Antibody Fv variants against a Thalassospira cupin domain protein

This site on a cupin domain-containing protein from Thalassospira posed a mixed chemical problem. Its loops offered backbone groups and polar side chains, which need hydrogen-bond partners once water is displaced, while the neighbouring strands offered hydrophobic side chains among charged ones. An antibody Fv had to fit both surfaces at once.

Target sequence: MEKPTENHPDHGKPVVDVHDGVKLLDSGVNFVGEQVSYPPGKAKIKSMLATMAPGQKTGWHKHGVPTYGYILEGQITVDYGDAGKTTYHAGEGVLEAMDYWHEGVNDGDVPARVVVVFMGAEGAENVIYKPDAPSD

Starting Fv: VH: EVQLVQSGAEVKKPGESLKISCKGSGYTFTDYYIGWVRQMPGKGLEWMGDIFPKNGWTYYSEKFKVQVTISADKSISTAYLQWSSLKASDTAMYYCARKTPYVSGWLDYWGQGTLVTVSS VL: DIVMTQTPLSLSVTPGQPASISCRSSQSLVNIFEYNALHWYLQKPGQSPQLLIYEASKRFEGVPDRFSGSGSGTDFTLKISRVEAEDVGVYYCMQGFTPALTFGQGTKVEIK

Here is the predicted structure of the unmutated complex.
């Protein structure tokens, strides 16, 4: 696994004011208007740093738990089917769909790097694949 | 139907340059990677690298990174594998294969192979 | 690079009998979507490799249902329920988990 590359404005400069935060996400409702819900039971969080090369796709899936994505580098376009499509860029947070099938694609020209956080519970399914998803 | 058609067999001498081709048809060429796989006589398969033709993004095996150049001309749906100076140890069958854009990265359709023979 | 290890390296099978090939990876091949990035290929004599199974257990279009794949993480199996003469060749597993793809050594299947 490759180490993340730091590409922030002010790289190498100390933050002098801890109150100068940037809101990334403050919602229980995602792009498609879905209210997400925490699963019951004992918490089990899984987080990954993902790299998607230009043109790579996730495949059609949904999440059994609230899932947060933060775009570190590049861009990811998410297709929610009939519910629409949108592109997320570096610096943006994403609240993922739970009951809507969706597919992410890196339609940019450089690798996309994404921190993914499954805010799950023991026994809950983080990812549910679409059984008939095509393999073109 | 998806097809990958490679250029013909090559007989070369050490030190010569070579560029072999792989032409894709029956699909949107710029939506898929093209990878190159070497098979030395009597040996297994070795992935050499791949290219995403839409923008030329390439990724090489460390073993082959300085030995070959992978390129594509999307206007004619063609990928290339190129040596600047061949060695006898480059004698092998070379396949191109289409790599799906999915994160699991499988090779679904293969070219017929190009036999490269390098001898004095 | 992820090392892929196949066993056995050679297999002689009576026609109509089952065959089983094992593939082990040096690290887990489970991707972010909990699919296994492990694929199986067959290279028949004198031919290019062809895809049989992708993502551990999914049959590619046109592949007979006598071929099946199973396993997860680091240990994977390809099974042929009834070997036919057309199944002879060299079988390879391949991981697609990293950008640097790697193949197993191959398993040569022959009819005895």
């Amino acid at each position: 696994m490759e180490k993340p590359t730091e590409n922030h404005p002010d790289h190498g400069k100390p933050v002098v004011d801890v109150h100068d935060g940037v809101k990334l996400l403050d919602s229980g409702v995602n792009f498609v208007g879905e209210q997400v819900s925490y699963p019951p039971g004992k918490a089990k969080i899984k987080s990954m740093l993902a790299t998607m090369a230009p043109g790579q796709k996730t495949g059609w899936h949904k999440h059994g738990v609230p899932t947060y994505g933060y775009i570190l580098e590049g861009q990811i376009t998410v297709d929610y089917g009939d519910a629409g499509k949108t592109t997320y860029h570096a610096g943006e947070g994403v609240l993922e769909a739970m009951d809507y099938w969706h597919e992410g694609v890196n339609d940019g020209d450089v690798p996309a790097r994404v921190v993914v956080v499954f805010m799950g519970a023991e026994g809950a399914e983080n990812v549910i694949y679409k059984p008939d998803a095509p393999s073109d | 139907e998806v097809q990958l058609v490679q250029s013909g067999a090559e007989v070369k001498k050490p030190g010569e340059s070579l560029k072999i081709s792989c032409k894709g048809s029956g699909y949107t060429f710029t939506d898929y990677y093209i990878g190159w796989v070497r098979q030395m006589p009597g040996k297994g398969l070795e992935w050499m690298g791949d290219i995403f033709p839409k923008n030329g993004w390439t990724y090489y095996s460390e073993k082959f990174k300085v030995q070959v150049t992978i390129s594509a001309d999307k206007s004619i749906s063609t990928a290339y594998l190129q040596w600047s100076s061949l060695k006898a140890s480059d004698t092998a069958m070379y396949y191109c294969a289409r790599k799906t854009p999915y994160v699991s990265g499988w090779l679904d359709y293969w070219g017929q192979g190009t036999l490269v023979t390098v001898s004095s | 690079d992820i090392v892929m290890t196949q066993t056995p390296l050679s297999l002689s099978v009576t026609p109509g009998q089952p065959a089983s090939i094992s593939c082990r990876s040096s690290q887990s091949l489970v991707n972010i979507f909990e699919y296994n990035a492990l694929h199986w290929y067959l290279q028949k004599p004198g031919q290019s490799p062809q895809l049989l199974i992708y993502e551990a257990s999914k049959r590619f279009e046109g592949v007979p249902d006598r071929f099946s794949g199973s396993g997860s993480g680091t240990d994977f199996t390809l099974k042929i329920s009834r070997v036919e003469a057309e199944d002879v060749g060299v079988y390879y597993c391949m991981q697609g988990f990293t950008p640097a793809l790697t193949f197993g050594q191959g398993t040569k299947v022959e009819i005895k």

All structures and binding outcomes here were computed, and none was measured experimentally. Residues are numbered sequentially along each chain; the binder's carry VH or VL, and the rest are the target's. Each mutant was compared with the parent, meaning the best design at that point.

The first mutant combined VH V103I in CDR-H3 with VL I32F in CDR-L1, and its predicted binding was stronger. VH I103 kept the valine's packing against Q56 and its backbone hydrogen bond with K57. VL F32 still lay against M48 and A50 but exchanged V116 for M52, while VH Y33 lost contact with Q56. Larger hydrophobic side chains may have filled the site better, though neither change was tested alone. This mutant became the parent.

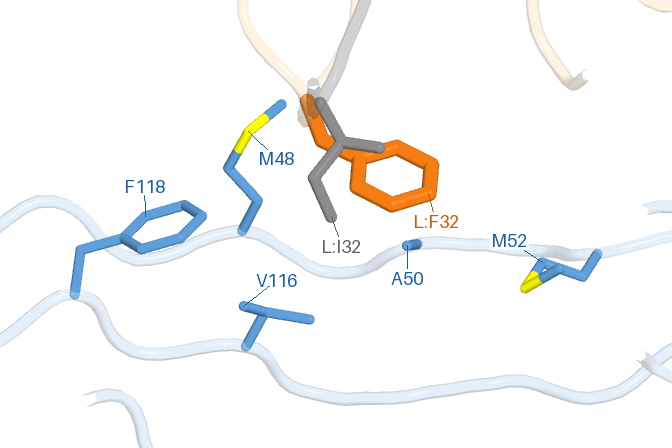
VL I32F, with the old side chain in gray, the new one in orange, and target residues M48, A50, M52, V116 and F118 in blue. The close-ups each come from a single predicted structure, whose polar contacts are dashed; the discussion ignores those that don't recur across predictions.

VH Y33P in CDR-H1, together with VL F33Y in CDR-L1, made predicted binding far weaker. In the parent, VH Y33 hydrogen-bonded to the P54 backbone, and VL F33 touched T58, H61, V127 and Y129. Proline cannot donate that hydrogen bond, but the mutant could not be placed reliably on the target, so the cause stayed uncertain.

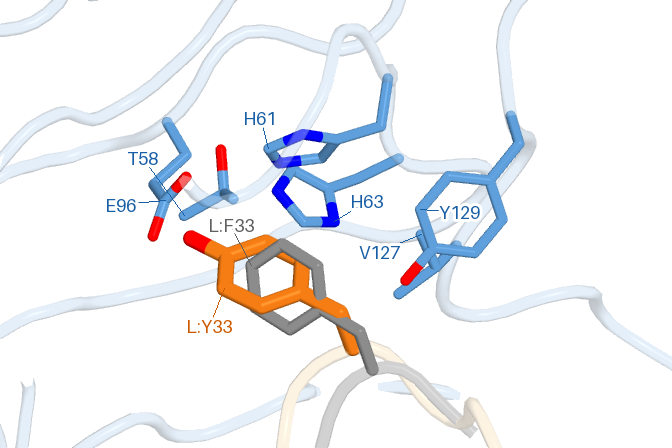
VL F33Y near target residues T58, H61, V127 and Y129.

With VH N55T in CDR-H2, predicted binding was stronger. The asparagine had hydrogen-bonded to D109, whereas threonine simply rested against it. Across the interface, VL F32 left A50 for K46, S47 and F118, and VL F33 lost T58 and H61. The local contacts did not explain the gain, which may have reflected this wider adjustment. The change was carried forward.

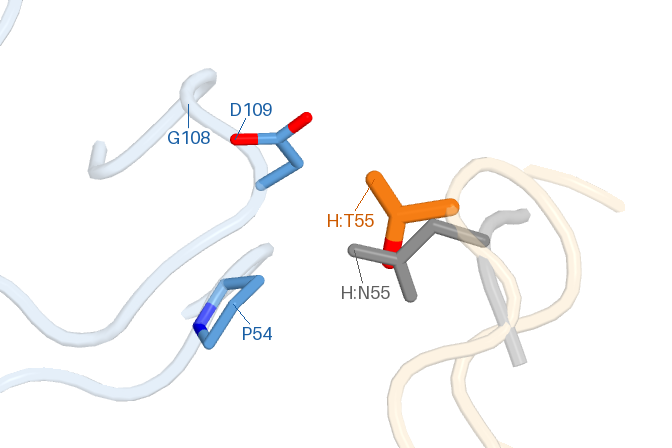
VH N55T beside target residues P54, G108 and D109.

VH Y33V alone left predicted binding far weaker. Valine has neither the reach nor the hydroxyl to replace tyrosine's hydrogen bond to the P54 backbone, and no dependable binding arrangement emerged. The large aromatic side chain probably helped seat this target loop.

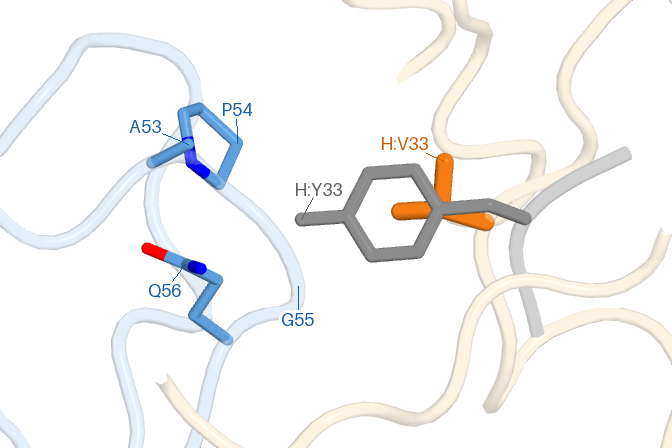
VH Y33V beside target residues A53, P54, G55 and Q56.

Pairing VH P101L in CDR-H3 with VL F32I gave weaker predicted binding. VH L101 preserved the backbone hydrogen bond with K57 and added contact with G55. VL I32 held M48 and F118 but no longer reached K46 or S47, and VL F33 lost M48. Poorer coverage of that strand was a plausible cause, although the leucine may have contributed.

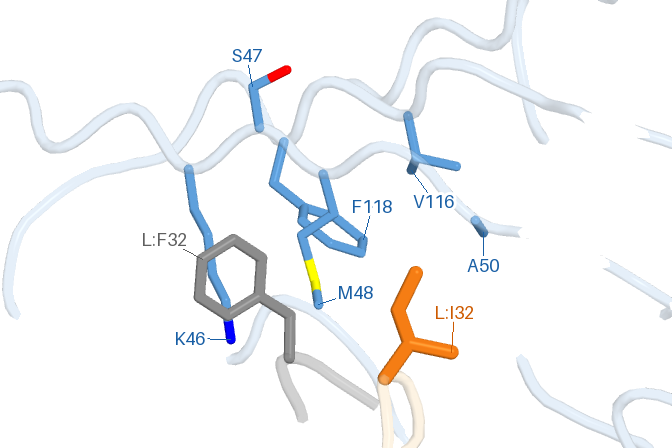
VL F32I among target residues K46, S47, M48 and F118.

When VH Y33V was combined with VL F32Y, predicted binding was far weaker. The modelled complex was too uncertain for its contacts to be read. Since VH Y33V had already done similar damage alone, this mutant said little about adding a hydroxyl to VL F32.

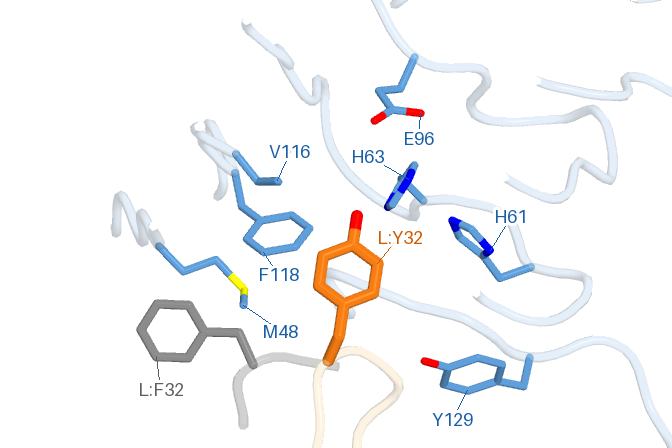
VL F32Y, laid onto the parent's pose, near target residues M48, H61, V116 and F118.

The mutant carrying VH T55L and VH I103T had far weaker predicted binding. VH L55 touched P54 instead of D109, and VL F33 lost M48. VH T103 kept the Q56 contact and the K57 backbone bond, but with a smaller, more polar side chain. Either change could have been responsible.

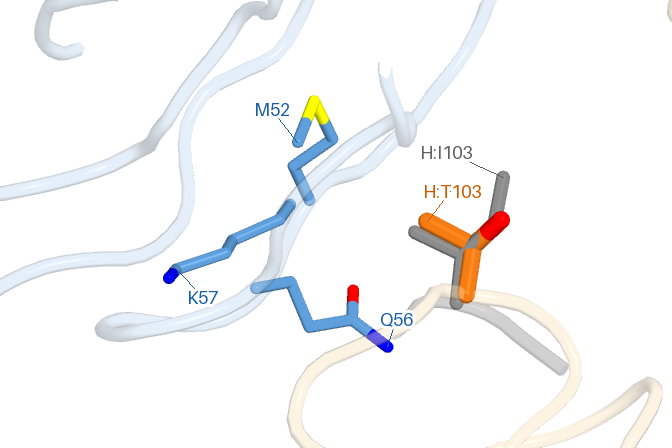
VH I103T with target residues M52, Q56 and K57.

VH F52T in CDR-H2 plus VH I103E also made predicted binding far weaker, and no trustworthy pose was found. In the parent, VH F52 covered P54 and G55, and VH I103 leaned on Q56. Removing the ring and bringing a charge close to the loop could both have been costly.

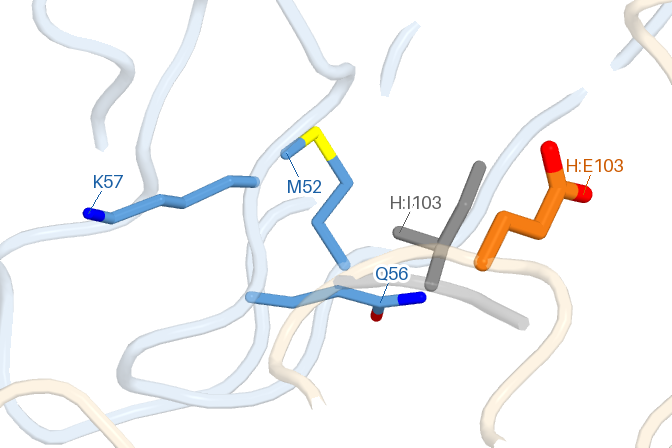
VH I103E with target residues M52, Q56 and K57.

After the single change VH W57L in CDR-H2, predicted binding was far weaker. Tryptophan had spanned P54 and P111, whereas leucine reached only P54. The Fv shifted, moving VL F32 from K46, S47 and F118 toward A50 and M52. Aromatic faces pack well against proline rings, so bridging the two prolines probably helped set the binder's orientation.

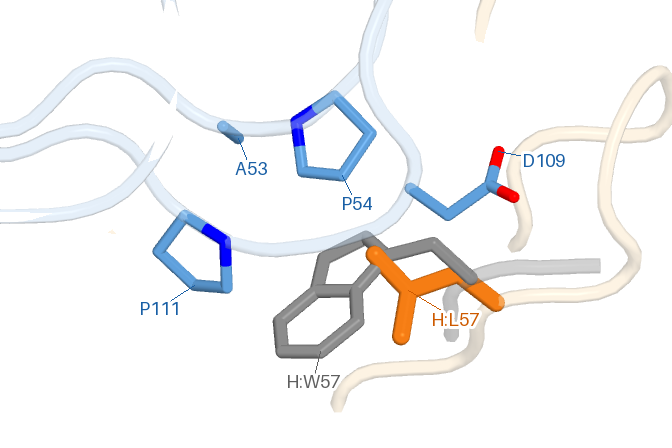
VH W57L near target residues A53, P54, D109 and P111.

VH P101W led to far weaker predicted binding as well. The backbone bond with K57 survived, but the Fv moved on the target: VH Y102 exchanged K57 for T58, and VL F32 lost K46 and S47. The indole was probably too bulky for the parent's arrangement, and new contacts with A50 and M52 elsewhere did not compensate.

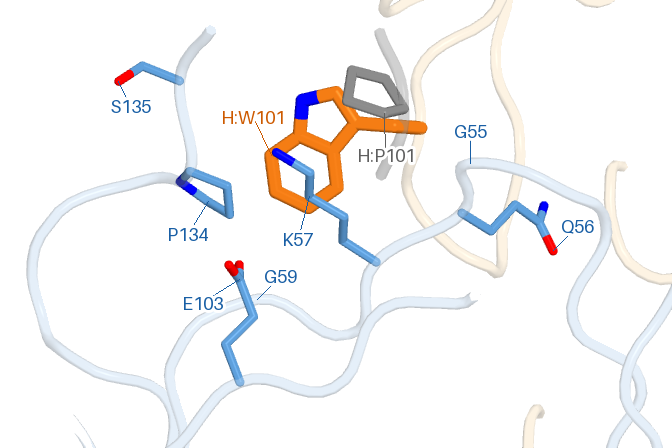
VH P101W near target residues G55, Q56, K57 and P134.

With VL F33L and the CDR-L3 change VL P99L, predicted binding became stronger. VL F33 had contacted M48, F118 and V127 and made a backbone hydrogen bond to Y129; the leucine lay against T58 and H61 instead. VL L99 reached A53, where proline had had no consistent partner. VH Y33 gained a hydrogen bond to the Q56 backbone, VH W57 reached A53 and VH I103 reached M52, while VH T55 left D109 and VL F32 left K46 and S47. Together the changes appeared to seat the Fv more closely around the P54 loop, and both entered the parent.

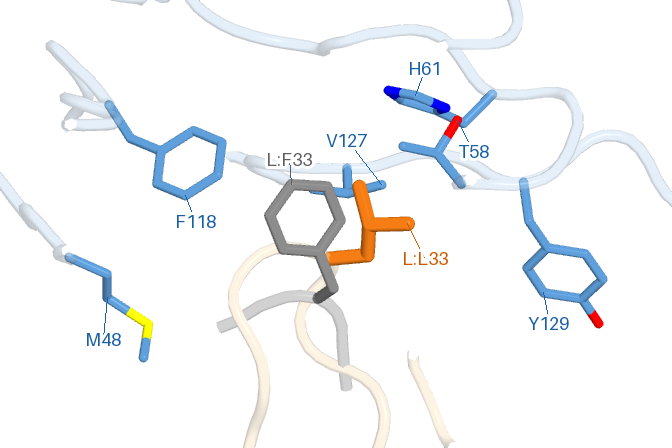
VL F33L among target residues M48, T58, H61, F118, V127 and Y129.

VL F97L in CDR-L3 left predicted binding about the same. The phenylalanine's contact with M48 disappeared, as did that of VL L99 with A53, suggesting that neither was essential. The parent was retained.

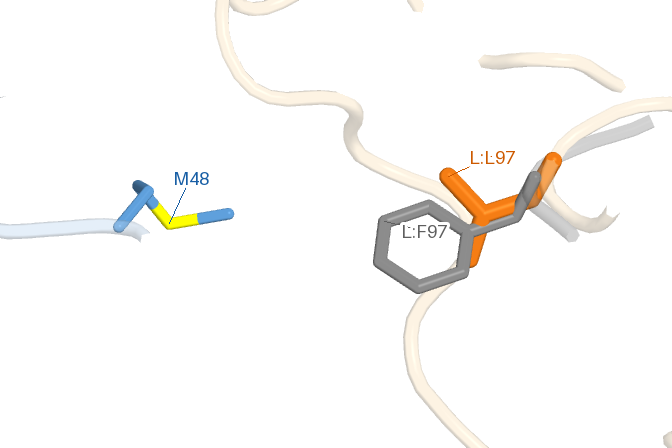
VL F97L beside target residue M48.

For VH F52E with VL E34N in CDR-L1, predicted binding was weaker. VH E52 touched P54 but not G55. VL E34 had formed a salt bridge with K46 and a hydrogen bond to N126, while the shorter, neutral asparagine only grazed K46 and V127. The loss of either the ring or the charge pair may have outweighed new contacts with D109 and P134 elsewhere.

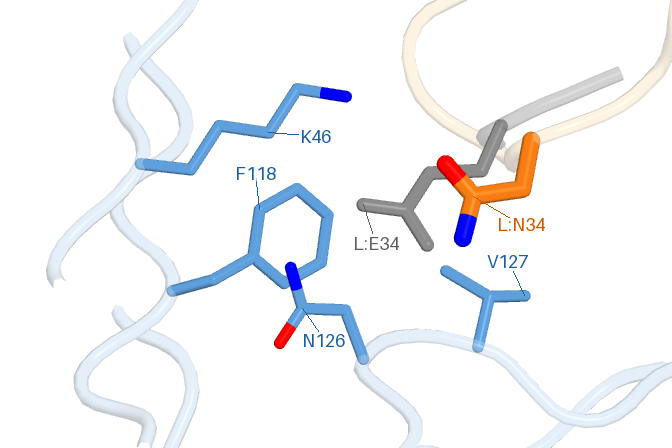
VL E34N near target residues K46, F118, N126 and V127.

VH W57Y made little difference to predicted binding and was not kept. Tyrosine gave up A53, and VH Y33 and VH I103 lost their Q56 contacts, while VH T55 regained D109. Unlike leucine, tyrosine still spanned P54 and P111, supporting the idea that an aromatic bridge mattered here.

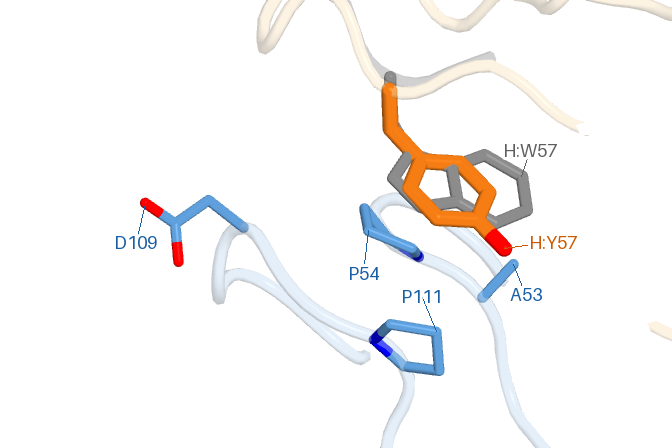
VH W57Y near target residues A53, P54, D109 and P111.

With VH P101I and VH I103V together, predicted binding was essentially unchanged. Both residues kept their backbone bonds with K57, and the valine still touched M52 and Q56. VH I101 added G55 and Q56, perhaps offsetting the loss of Q56 by VH Y33 and of A53 by VL L99. The parent stayed as it was.

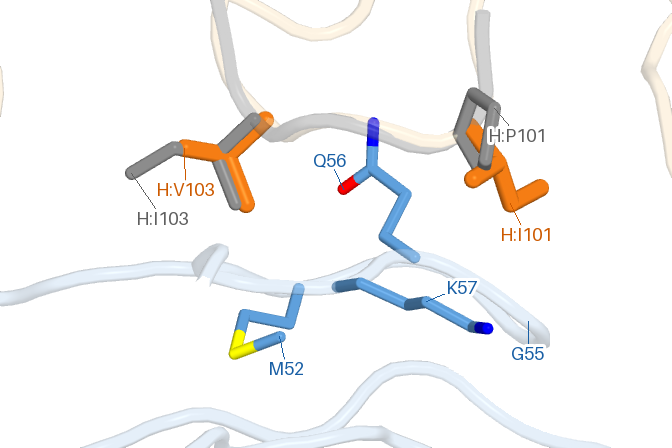
VH P101I and VH I103V along target residues M52, G55, Q56 and K57.

The CDR-H3 mutant VH Y102L roughly matched the parent in predicted binding and was not carried forward. Leucine stayed against K57 but lost G59, and VH Y33 lost its contacts with Q56. An aliphatic side chain apparently served about as well as a ring beside the lysine.

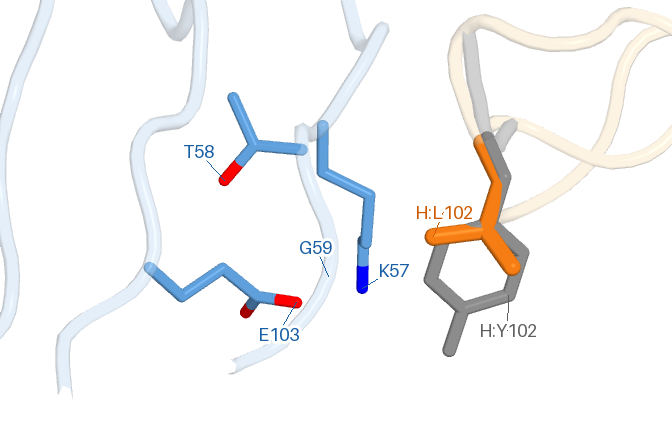
VH Y102L beside target residues K57, T58, G59 and E103.

Combining VH Y33W with VH I103Q produced weaker predicted binding. Tryptophan rested on A53 without tyrosine's hydrogen bonds to the P54 and Q56 backbone. Glutamine kept the K57 backbone bond but traded packing on M52 and Q56 for hydrogen bonds to Q56 and the T51 backbone. The new bonds may not have repaid the cost of desolvating an amide, though the two changes could not be separated.

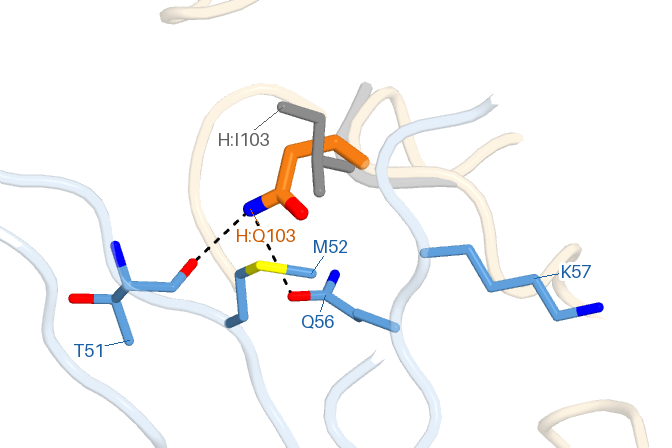
VH I103Q with target residues T51, M52, Q56 and K57.

The best design overall carried VH N55T, VH V103I, VL I32F, VL F33L and VL P99L, and its predicted binding was far stronger than that of the starting Fv.

Final Fv: VH: EVQLVQSGAEVKKPGESLKISCKGSGYTFTDYYIGWVRQMPGKGLEWMGDIFPKTGWTYYSEKFKVQVTISADKSISTAYLQWSSLKASDTAMYYCARKTPYISGWLDYWGQGTLVTVSS VL: DIVMTQTPLSLSVTPGQPASISCRSSQSLVNFLEYNALHWYLQKPGQSPQLLIYEASKRFEGVPDRFSGSGSGTDFTLKISRVEAEDVGVYYCMQGFTLALTFGQGTKVEIK

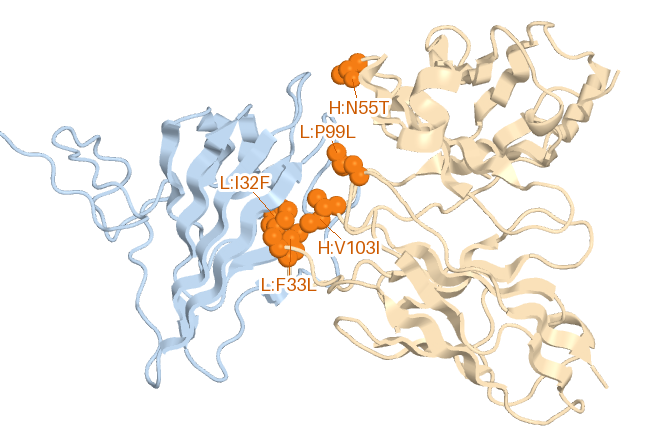
The whole final complex, with the target in pale blue, the binder in pale orange and the side chains that differ from the start as orange spheres.

The predictions favored a binder that surrounded the target's P54 loop with aromatic side chains: VH Y33 to hydrogen-bond to its backbone, tryptophan or tyrosine at VH 57 to bridge P54 and P111, and probably VH F52 over P54 and G55. VH 101 and VH 103 paired with the K57 backbone and suited moderately sized nonpolar residues, proline or isoleucine at the former and isoleucine or valine at the latter. Threonine was preferred to asparagine at VH 55, although it made no steady contact in the final complex.

On the light chain, the favored set was VL F32 over M48, A50 and M52, VL L33 against T58 and H61, VL L99 by A53, and VL E34 opposite K46, all inferred from paired changes. VH 102 and VL 97 tolerated leucine. The predictions argued against losing the ring at VH 33 or VH 57, against tryptophan at VH 101 and, less certainly because these never came alone, against polar or charged side chains at VH 52 and VH 103.